# Fitting a minibinder to a methionine-rich surface

How does a small helical protein grip a surface that is both oily and charged? This site, on a DUF2059 domain-containing protein from Oceanospirillaceae, mixes flexible methionines and aromatic rings with acidic side chains. A binder must cover the hydrophobic groups without stranding charges away from water.

Target sequence: MKPIKLTFFTGLMFIISATSWAEAPSSESVKELLQVTGAGNMATQMMEQMIPSMKRMVPDAPEAFWEEFASQVDGDELEDMVIPIYQKHLTQADVDAQLKFLQSDVGQKMIKVQPLIMQESMMVGQEWGIKLMQRAQETLKERQE

Starting minibinder, 75 residues: SEEELEEELRRLVRTAFKKIKPILLEAFVAIEESAASGSSGDDSVPAMAFPQPKLKEELEELAKEAKEVLEKNKQ

Predicted starting complex, target first:
């Protein structure tokens, strides 16, 4: 009961299949990409930041509240929701190239040093903001004097 | 009873997270885009401030609702 479909569309399916295999990445390769970048841990880290803020707002809440709050974020669930988004916008070749780069010596170095660069850049921006506030204070003093 | 209080609070949390989860997904995607340009991998959240005003609003609403349930239970 299946030979009619296979016979009639063999040539067309060959073209379509080649296009499909060349374009969409597998779920497993997208999951690997997310794990290599450390993104899989970010949802848990955001939850850990939310809990202290909530404890300041509702200090009298019983442990059942905090247990339920902490149970709501599953890193695997968030990955599963993101994977189709990557499959929509990237090809398998794109993901393969990103994985190859991130697994190289330079890629691994980038992963390790980018957080440090970001942290130091934020400190430079903070110092720049202080400098701007000092210039504004000097301007106000000159006008009030 | 305590069991009724706990279940009501758990339900409030579950209901609030129907709105919070999409906000977290949005933040997750923004962090991934920063990974291409230098996200944090050393346990600190890349932005020490809450990343989304919408998240702050939802947490404050949950806190308000939880306080109301706790006050009702004292009576």

All structures and binding changes here are a computational model's predictions, not observations. Each mutant carries two mutations in the binder and is compared with the parent sequence, the best design so far.

## Arg10 to Ser and Ala66 to Trp

Binder Arg10 touches target Ala64 and forms salt bridges with Glu67 and Glu68; binder Ala66 touches target Phe65. Is predicted binding better after these mutations, or not?

Prediction: Not. It is far worse.

Ser10 hydrogen-bonds to target Glu68, and Trp66 meets target Ala64, Phe65 and Glu68. The binder shifts, and its Glu6 and Leu9 lose contacts, perhaps displaced by the bulky indole.

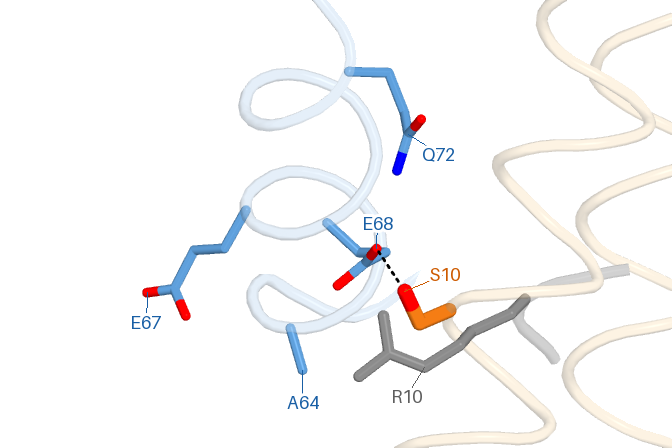
Arg10 to Ser, with the old side chain gray, the new one orange, and target Ala64, Glu67 and Glu68 blue. Here and below, any dashes link polar atoms that lie close in one sampled model; only those that persist from model to model count as bonds in the text.

## Ala35 to Val and Lys67 to Arg

Binder Ala35 has no steady partner, while Lys67 hydrogen-bonds to the backbone of target Met57. Are these mutations expected to increase affinity?

Prediction: No; little change is expected.

Val35 only grazes target Thr37 and Leu102, and Arg67 keeps the backbone bond, so the pair seems to add little.

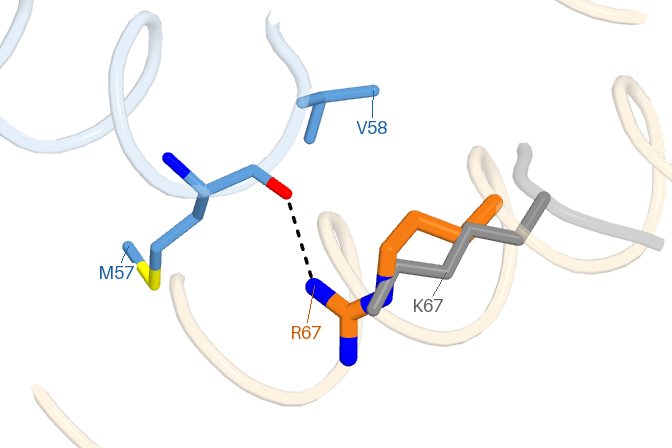
Lys67 to Arg beside target Met57 and Val58.

## Lys21 to Arg and Glu32 to Tyr

Binder Lys21 pairs with target Glu77 and bonds to the backbone of Gln72; binder Glu32 hydrogen-bonds to target Tyr86. Is this mutant predicted to be the better binder?

Prediction: No, it is comparable.

The binder shifts. Tyr32 lies against target Leu33, Leu34 and Tyr86 and bonds to Gln98, while binder Arg21 lacks the salt bridge. Gains and losses may cancel.

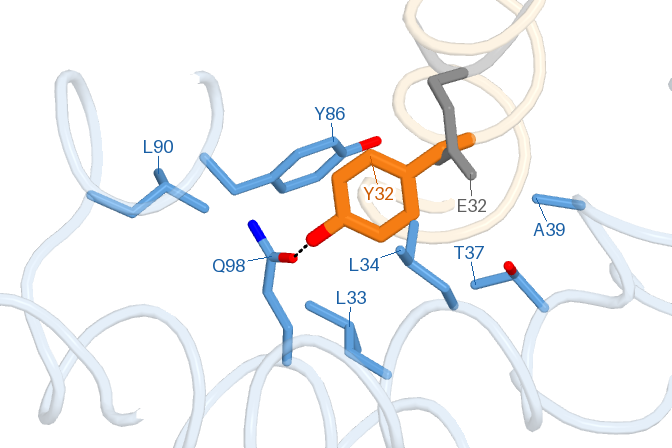
Glu32 to Tyr among target Leu33, Leu34, Tyr86 and Gln98.

## Arg10 to Asn and Leu24 to Met

Binder Arg10 pairs with target Glu67 and Glu68, and binder Leu24 rests on target Met50. Should we worry about wrecking predicted binding?

Prediction: No, the pair seems to leave it alone.

Asn10 touches target Glu68 without salt bridges, while Met24 reaches target Ala43, Met46, Met50 and Val73. Either those bridges are dispensable or the wider packing compensates.

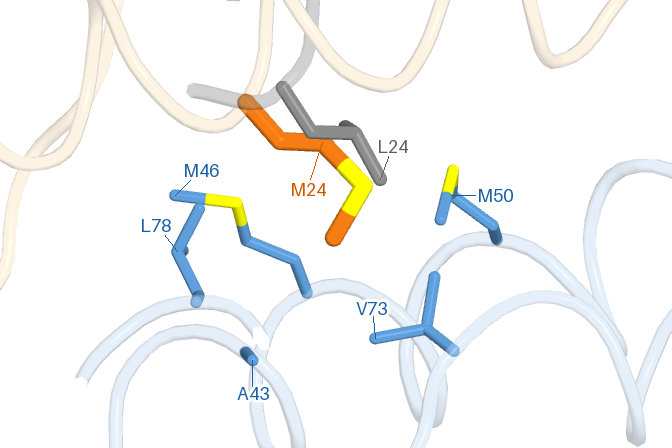
Leu24 to Met among target Ala43, Met46, Met50 and Val73.

## Leu25 to Ala and Ala35 to Ile

Binder Leu25 touches target Met81 and Val82, while binder Ala35 lacks a steady contact. How is modelled binding affected?

Prediction: Positively. This mutant becomes the parent sequence.

Ala25 keeps target Met81, and Ile35 settles against target Thr37, Met42, Ile111 and Gln114. Engaging this partly hydrophobic patch plausibly helps, though the smaller residue at 25 may also contribute.

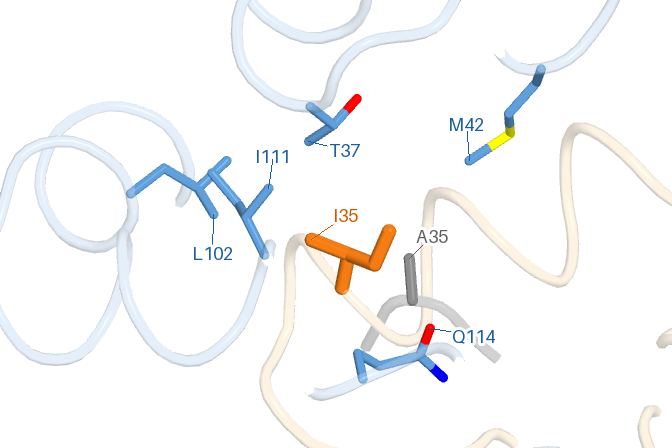
Ala35 to Ile among target Thr37, Met42, Ile111 and Gln114.

## Val13 to Phe and Ile31 to Trp

Binder Val13 sits against target Phe65, Glu68 and Phe69, and binder Ile31 against target Met42. Is predicted binding better afterward, or not?

Prediction: Not. It is much worse.

The binder can no longer be placed reliably, leaving no new contacts to read. One or both rings may be too large for the space available.

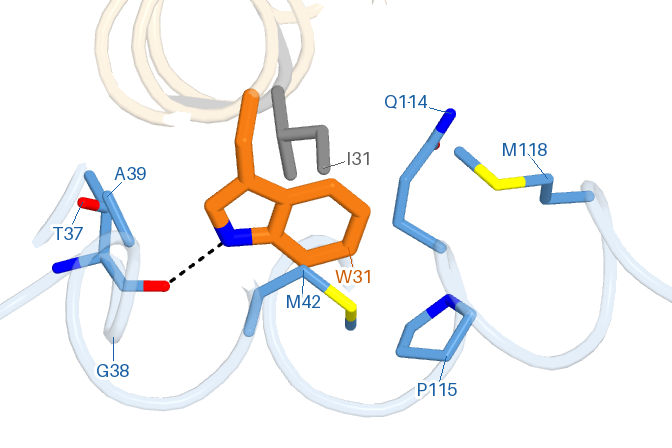
Ile31 to Trp near target Ala39, Met42 and Met118.

## Leu9 to Ala and Ala36 to Ile

Binder Leu9 touches target Pro62 and Phe65, and binder Ala36 touches target Gln98. Is affinity expected to rise?

Prediction: Yes, an increase is expected, and both mutations join the parent sequence.

Both positions keep their partners. Elsewhere, binder Leu5, Leu24 and Ile31 gain target Pro62, Leu78 and Ala43, respectively, suggesting that the first helix seats more snugly along its length.

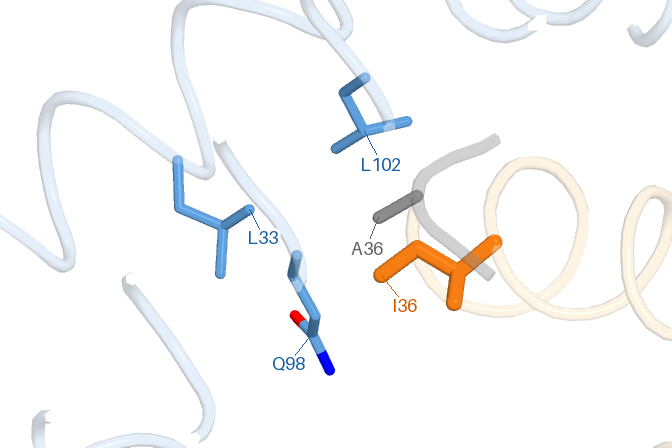
Ala36 to Ile near target Leu33, Gln98 and Leu102.

## Arg14 to Lys and Phe28 to Val

Binder Arg14 forms a salt bridge with target Glu68. Binder Phe28 spans target Leu34, Ala39, Gly40, Leu78, Glu79 and Val82. Is this mutant predicted to bind better?

Prediction: No, about equally.

Lys14 touches target Glu68 without the bridge, and Val28 keeps only target Ala39. Binder Ile36 gains target Phe101, but the contacts do not readily explain why the losses cost so little.

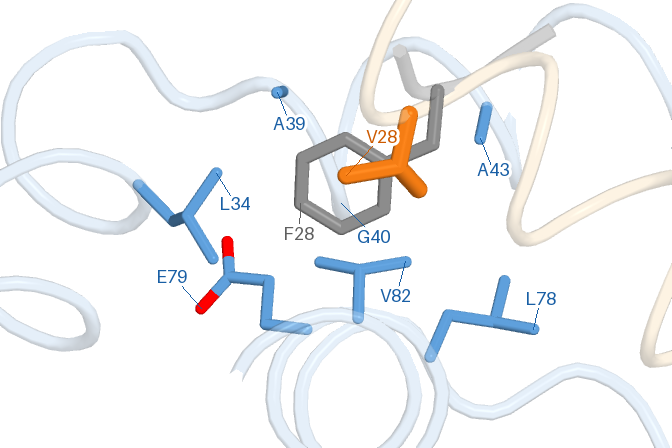
Phe28 to Val among target Leu34, Ala39, Leu78 and Val82.

## Ala27 to Met and Lys67 to Ala

Binder Ala27 brushes target Met46, and binder Lys67 lies along target Met57 and Val58. Should we fear for predicted binding?

Prediction: No, it appears undisturbed.

Met27 meets target Ala43 and Met46, while Ala67 scarcely reaches target Val58. Packing gained on one helix may offset packing lost on the other.

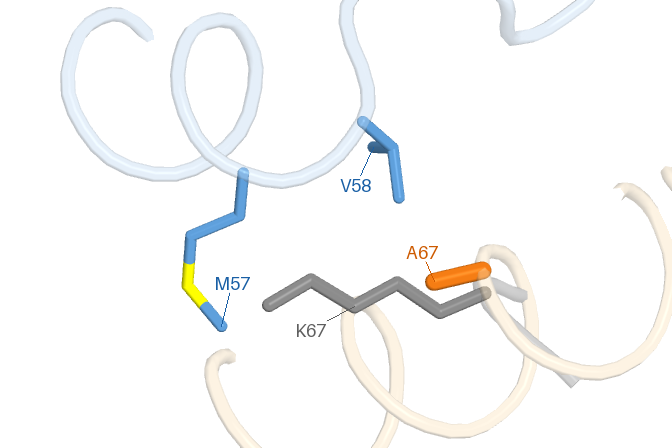
Lys67 to Ala beside target Met57 and Val58.

## Glu32 to Asp and Leu70 to Asn

Binder Glu32 now touches target Leu34 and Tyr86 and bonds to Thr37; binder Leu70 covers target Asp60 and Ala61. How is computed binding affected?

Prediction: Negatively.

Asp32 hydrogen-bonds to target Thr37 and Tyr86 but trades Leu34 for Ala39, and binder Glu33 loses its bond to Tyr86. Asn70 keeps only target Asp60. Reduced nonpolar contact at either position could be responsible.

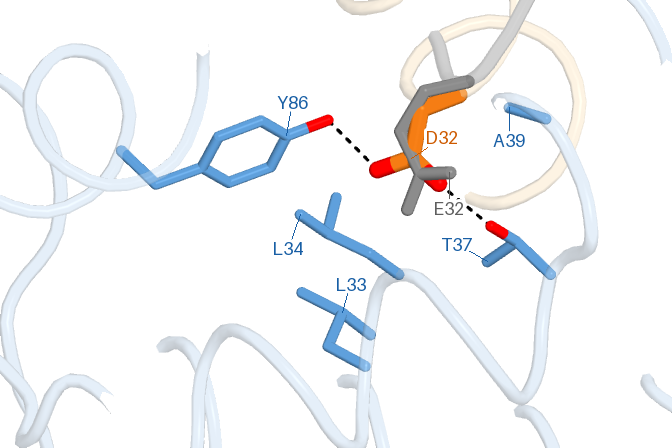
Glu32 to Asp among target Leu34, Thr37 and Tyr86.

## Arg10 to Tyr and Glu33 to Asp

Binder Arg10 bridges to target Glu67 and Glu68, and binder Glu33 hydrogen-bonds to target Tyr86. Is modelled binding better with this pair, or not?

Prediction: Not. It is far worse.

Tyr10 touches target Ala64 and Glu68 without salt bridges, Asp33 has no steady partner, and binder Ala9, Ile35 and Lys67 each lose packing. Since the Asn10 mutant holds level without those bridges, their loss is probably not the whole explanation.

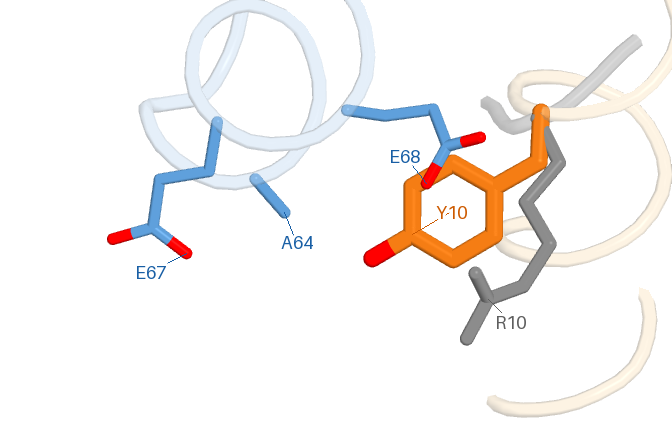
Arg10 to Tyr beside target Ala64, Glu67 and Glu68.

## Glu32 to Lys and Leu55 to Trp

Binder Glu32 hydrogen-bonds to target Thr37, and binder Leu55 rests on target Met46 and Met47. Should we expect higher affinity?

Prediction: No; a decrease is expected.

Lys32 still packs but loses the hydrogen bond. Trp55 adds target Met50, while binder Leu62 loses target Phe69, so the indole may be lifting the second helix.

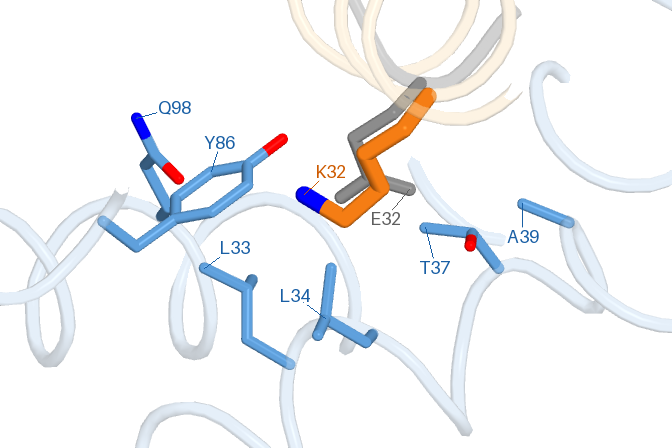
Glu32 to Lys among target Leu33, Leu34, Thr37 and Tyr86.

## Leu24 to Phe and Ile36 to Ala

Binder Leu24 contacts target Met47 and Leu78, and binder Ile36 contacts target Gln98. Is this mutant predicted to be the stronger binder?

Prediction: No, it is weaker.

Phe24 adds target Met46 and Met50, and Ala36 keeps target Gln98, but binder Phe17, Ile31 and Glu32 lose interactions. The ring may unsettle the helix, or the return to alanine may undo an earlier gain.

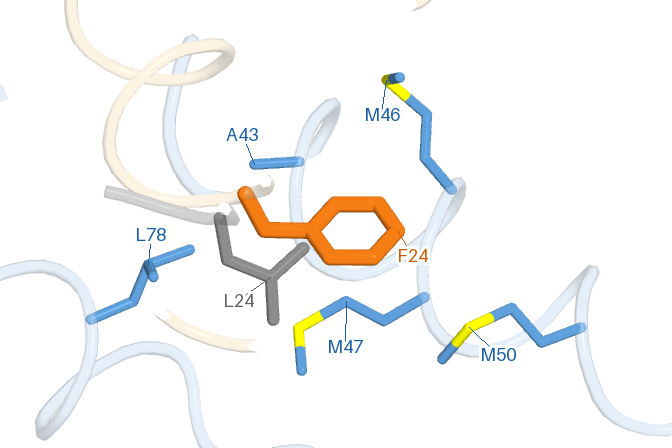
Leu24 to Phe among target Met46, Met47, Met50 and Leu78.

## Ala9 to Ser and Phe28 to Tyr

Binder Ala9 touches target Pro62 and Phe65; binder Phe28 lies among target Leu34, Leu78, Val82 and their neighbors. Should two added hydroxyls worry us?

Prediction: No, binding looks about the same in the model.

Both new side chains keep the old partners, suggesting that each site has room for a hydroxyl.

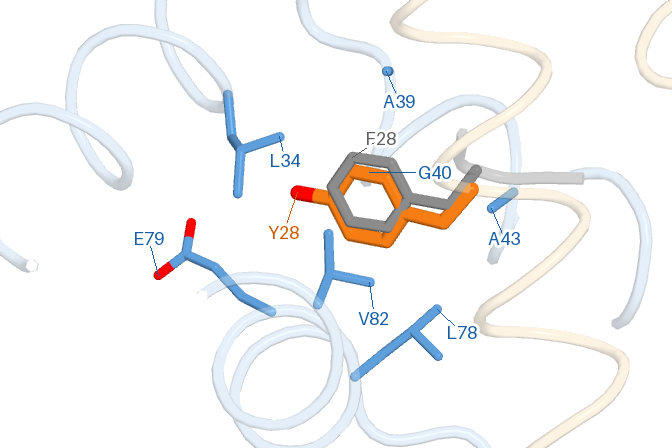
Phe28 to Tyr among target Leu34, Leu78, Glu79 and Val82.

## Phe28 to Val and Ile35 to Thr

Binder Phe28 occupies that same broad patch, and Ile35 touches target Thr37, Met42, Ile111 and Gln114. How is predicted binding affected?

Prediction: It isn't, really.

Val28 again keeps only target Ala39, while Thr35 meets target Thr37, Met110 and Ile111. The ring appears dispensable, and threonine may suffice because it still engages the Ile111 patch.

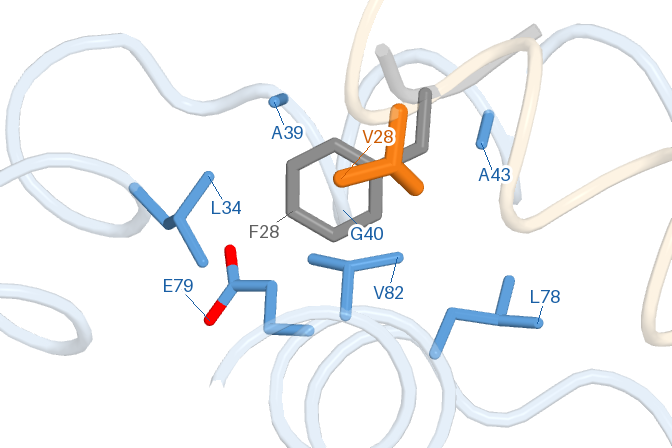
Phe28 to Val near target Ala39, Gly40, Leu78 and Val82.

## Phe50 to Leu and Leu59 to Gln

Phe50, in the binder's loop, touches target Met46, Met118 and Met122. Binder Leu59 sits among target Met47, Met50, Met54 and Phe69. Is computed binding better afterward, or not?

Prediction: Not. It is worse.

Leu50 makes only a backbone hydrogen bond to target Gln49, and Gln59 keeps just target Met50 and Met54. An amide probably suits this oily patch poorly, though losing the ring may matter as much.

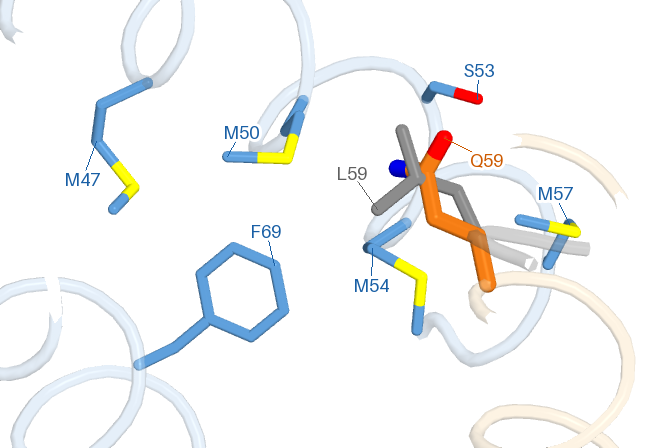
Leu59 to Gln among target Met47, Met50, Met54 and Phe69.

## Glu6 to Val and Ser34 to Leu

Binder Glu6 touches target Ala64, and binder Ser34 hydrogen-bonds to target Gln114. Are these mutations expected to raise affinity?

Prediction: No; it is expected to fall.

Val6 keeps its partner, but the binder's new Leu34 finds no steady one, and the binder moves. Leucine cannot replace serine's side-chain hydrogen bond, which may help position the helix.

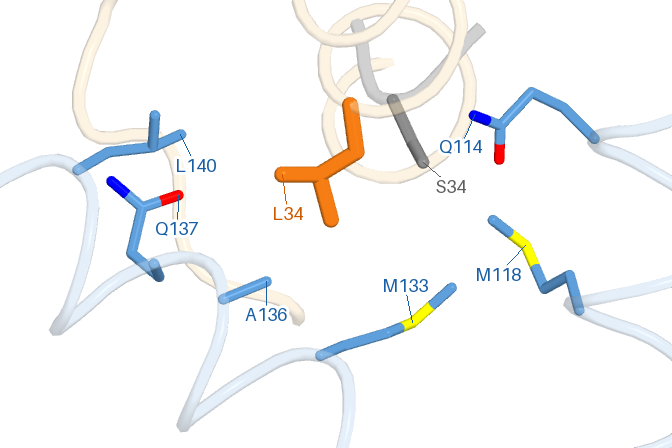
Ser34 to Leu with target Gln114 and Met118.

## Ala9 to Trp and Ala25 to Gln

Binder Ala9 contacts target Pro62 and Phe65, while binder Ala25 skims target Leu78, Met81 and Val82. Is this mutant predicted to be the better binder?

Prediction: No, it is worse.

Trp9 keeps the same partners, and Gln25 meets target Met81 and Ile85. Binder Leu5, Phe17 and Lys21 lose packing, and binder Glu6 nears the like-charged target Glu67. Added bulk plausibly disturbs the helix's seating.

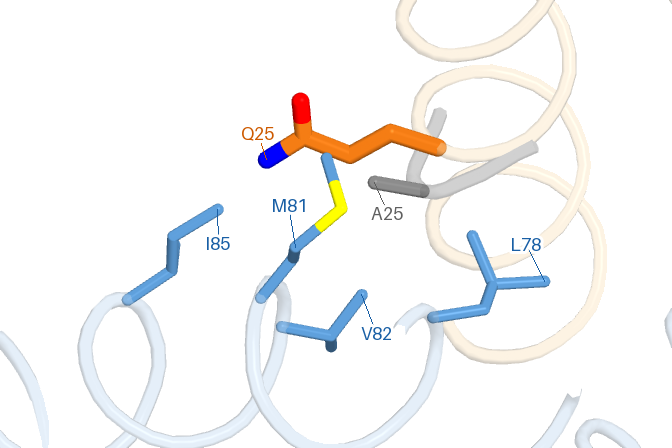
Ala25 to Gln near target Met81, Val82 and Ile85.

## What this target wants from a binder

The best design carries Leu9 to Ala, Leu25 to Ala, Ala35 to Ile and Ala36 to Ile. It is predicted to bind far better than the start, with a confidently modelled interface.

Final sequence: SEEELEEEARRLVRTAFKKIKPILAEAFVAIEESIISGSSGDDSVPAMAFPQPKLKEELEELAKEAKEVLEKNKQ

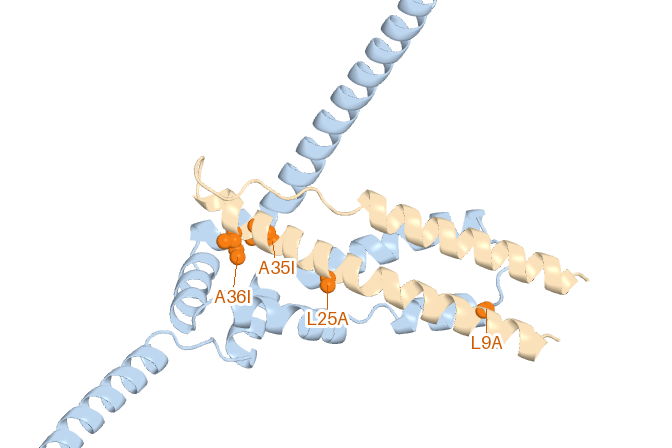
The final complex, with the target pale blue, the binder pale orange, and side chains that differ from the start as orange spheres.

Because mutations come in pairs, preferences at single positions remain inferences. The predictions favor a hydrophobic face in which binder Val13, Phe17, Leu24, Ile31, Phe50, Leu55, Leu59 and Leu62 cover the target's methionines and phenylalanines. They favor small residues at binder positions 9 and 25 and isoleucines at 35 and 36, with threonine tolerated at 35. Position 28 accepts Phe, Tyr or Val, and position 67 is also permissive.

Around this face, the favored design pairs binder Arg10, Arg14 and Lys21 with target glutamates, though none of these salt bridges appears indispensable. Binder Glu32, Glu33 and Ser34 hydrogen-bond to target Thr37, Tyr86 and Gln114, respectively.

The predictions disfavor mutants that add aromatic bulk at binder positions 9, 10, 13, 24, 31, 55 or 66. They also disfavor those that put an amide at 59, shorten Glu32 or Glu33, reverse the charge at 32, or replace Ser34 with leucine. On this surface, how well the helices settle seems to matter more than how much any one side chain touches.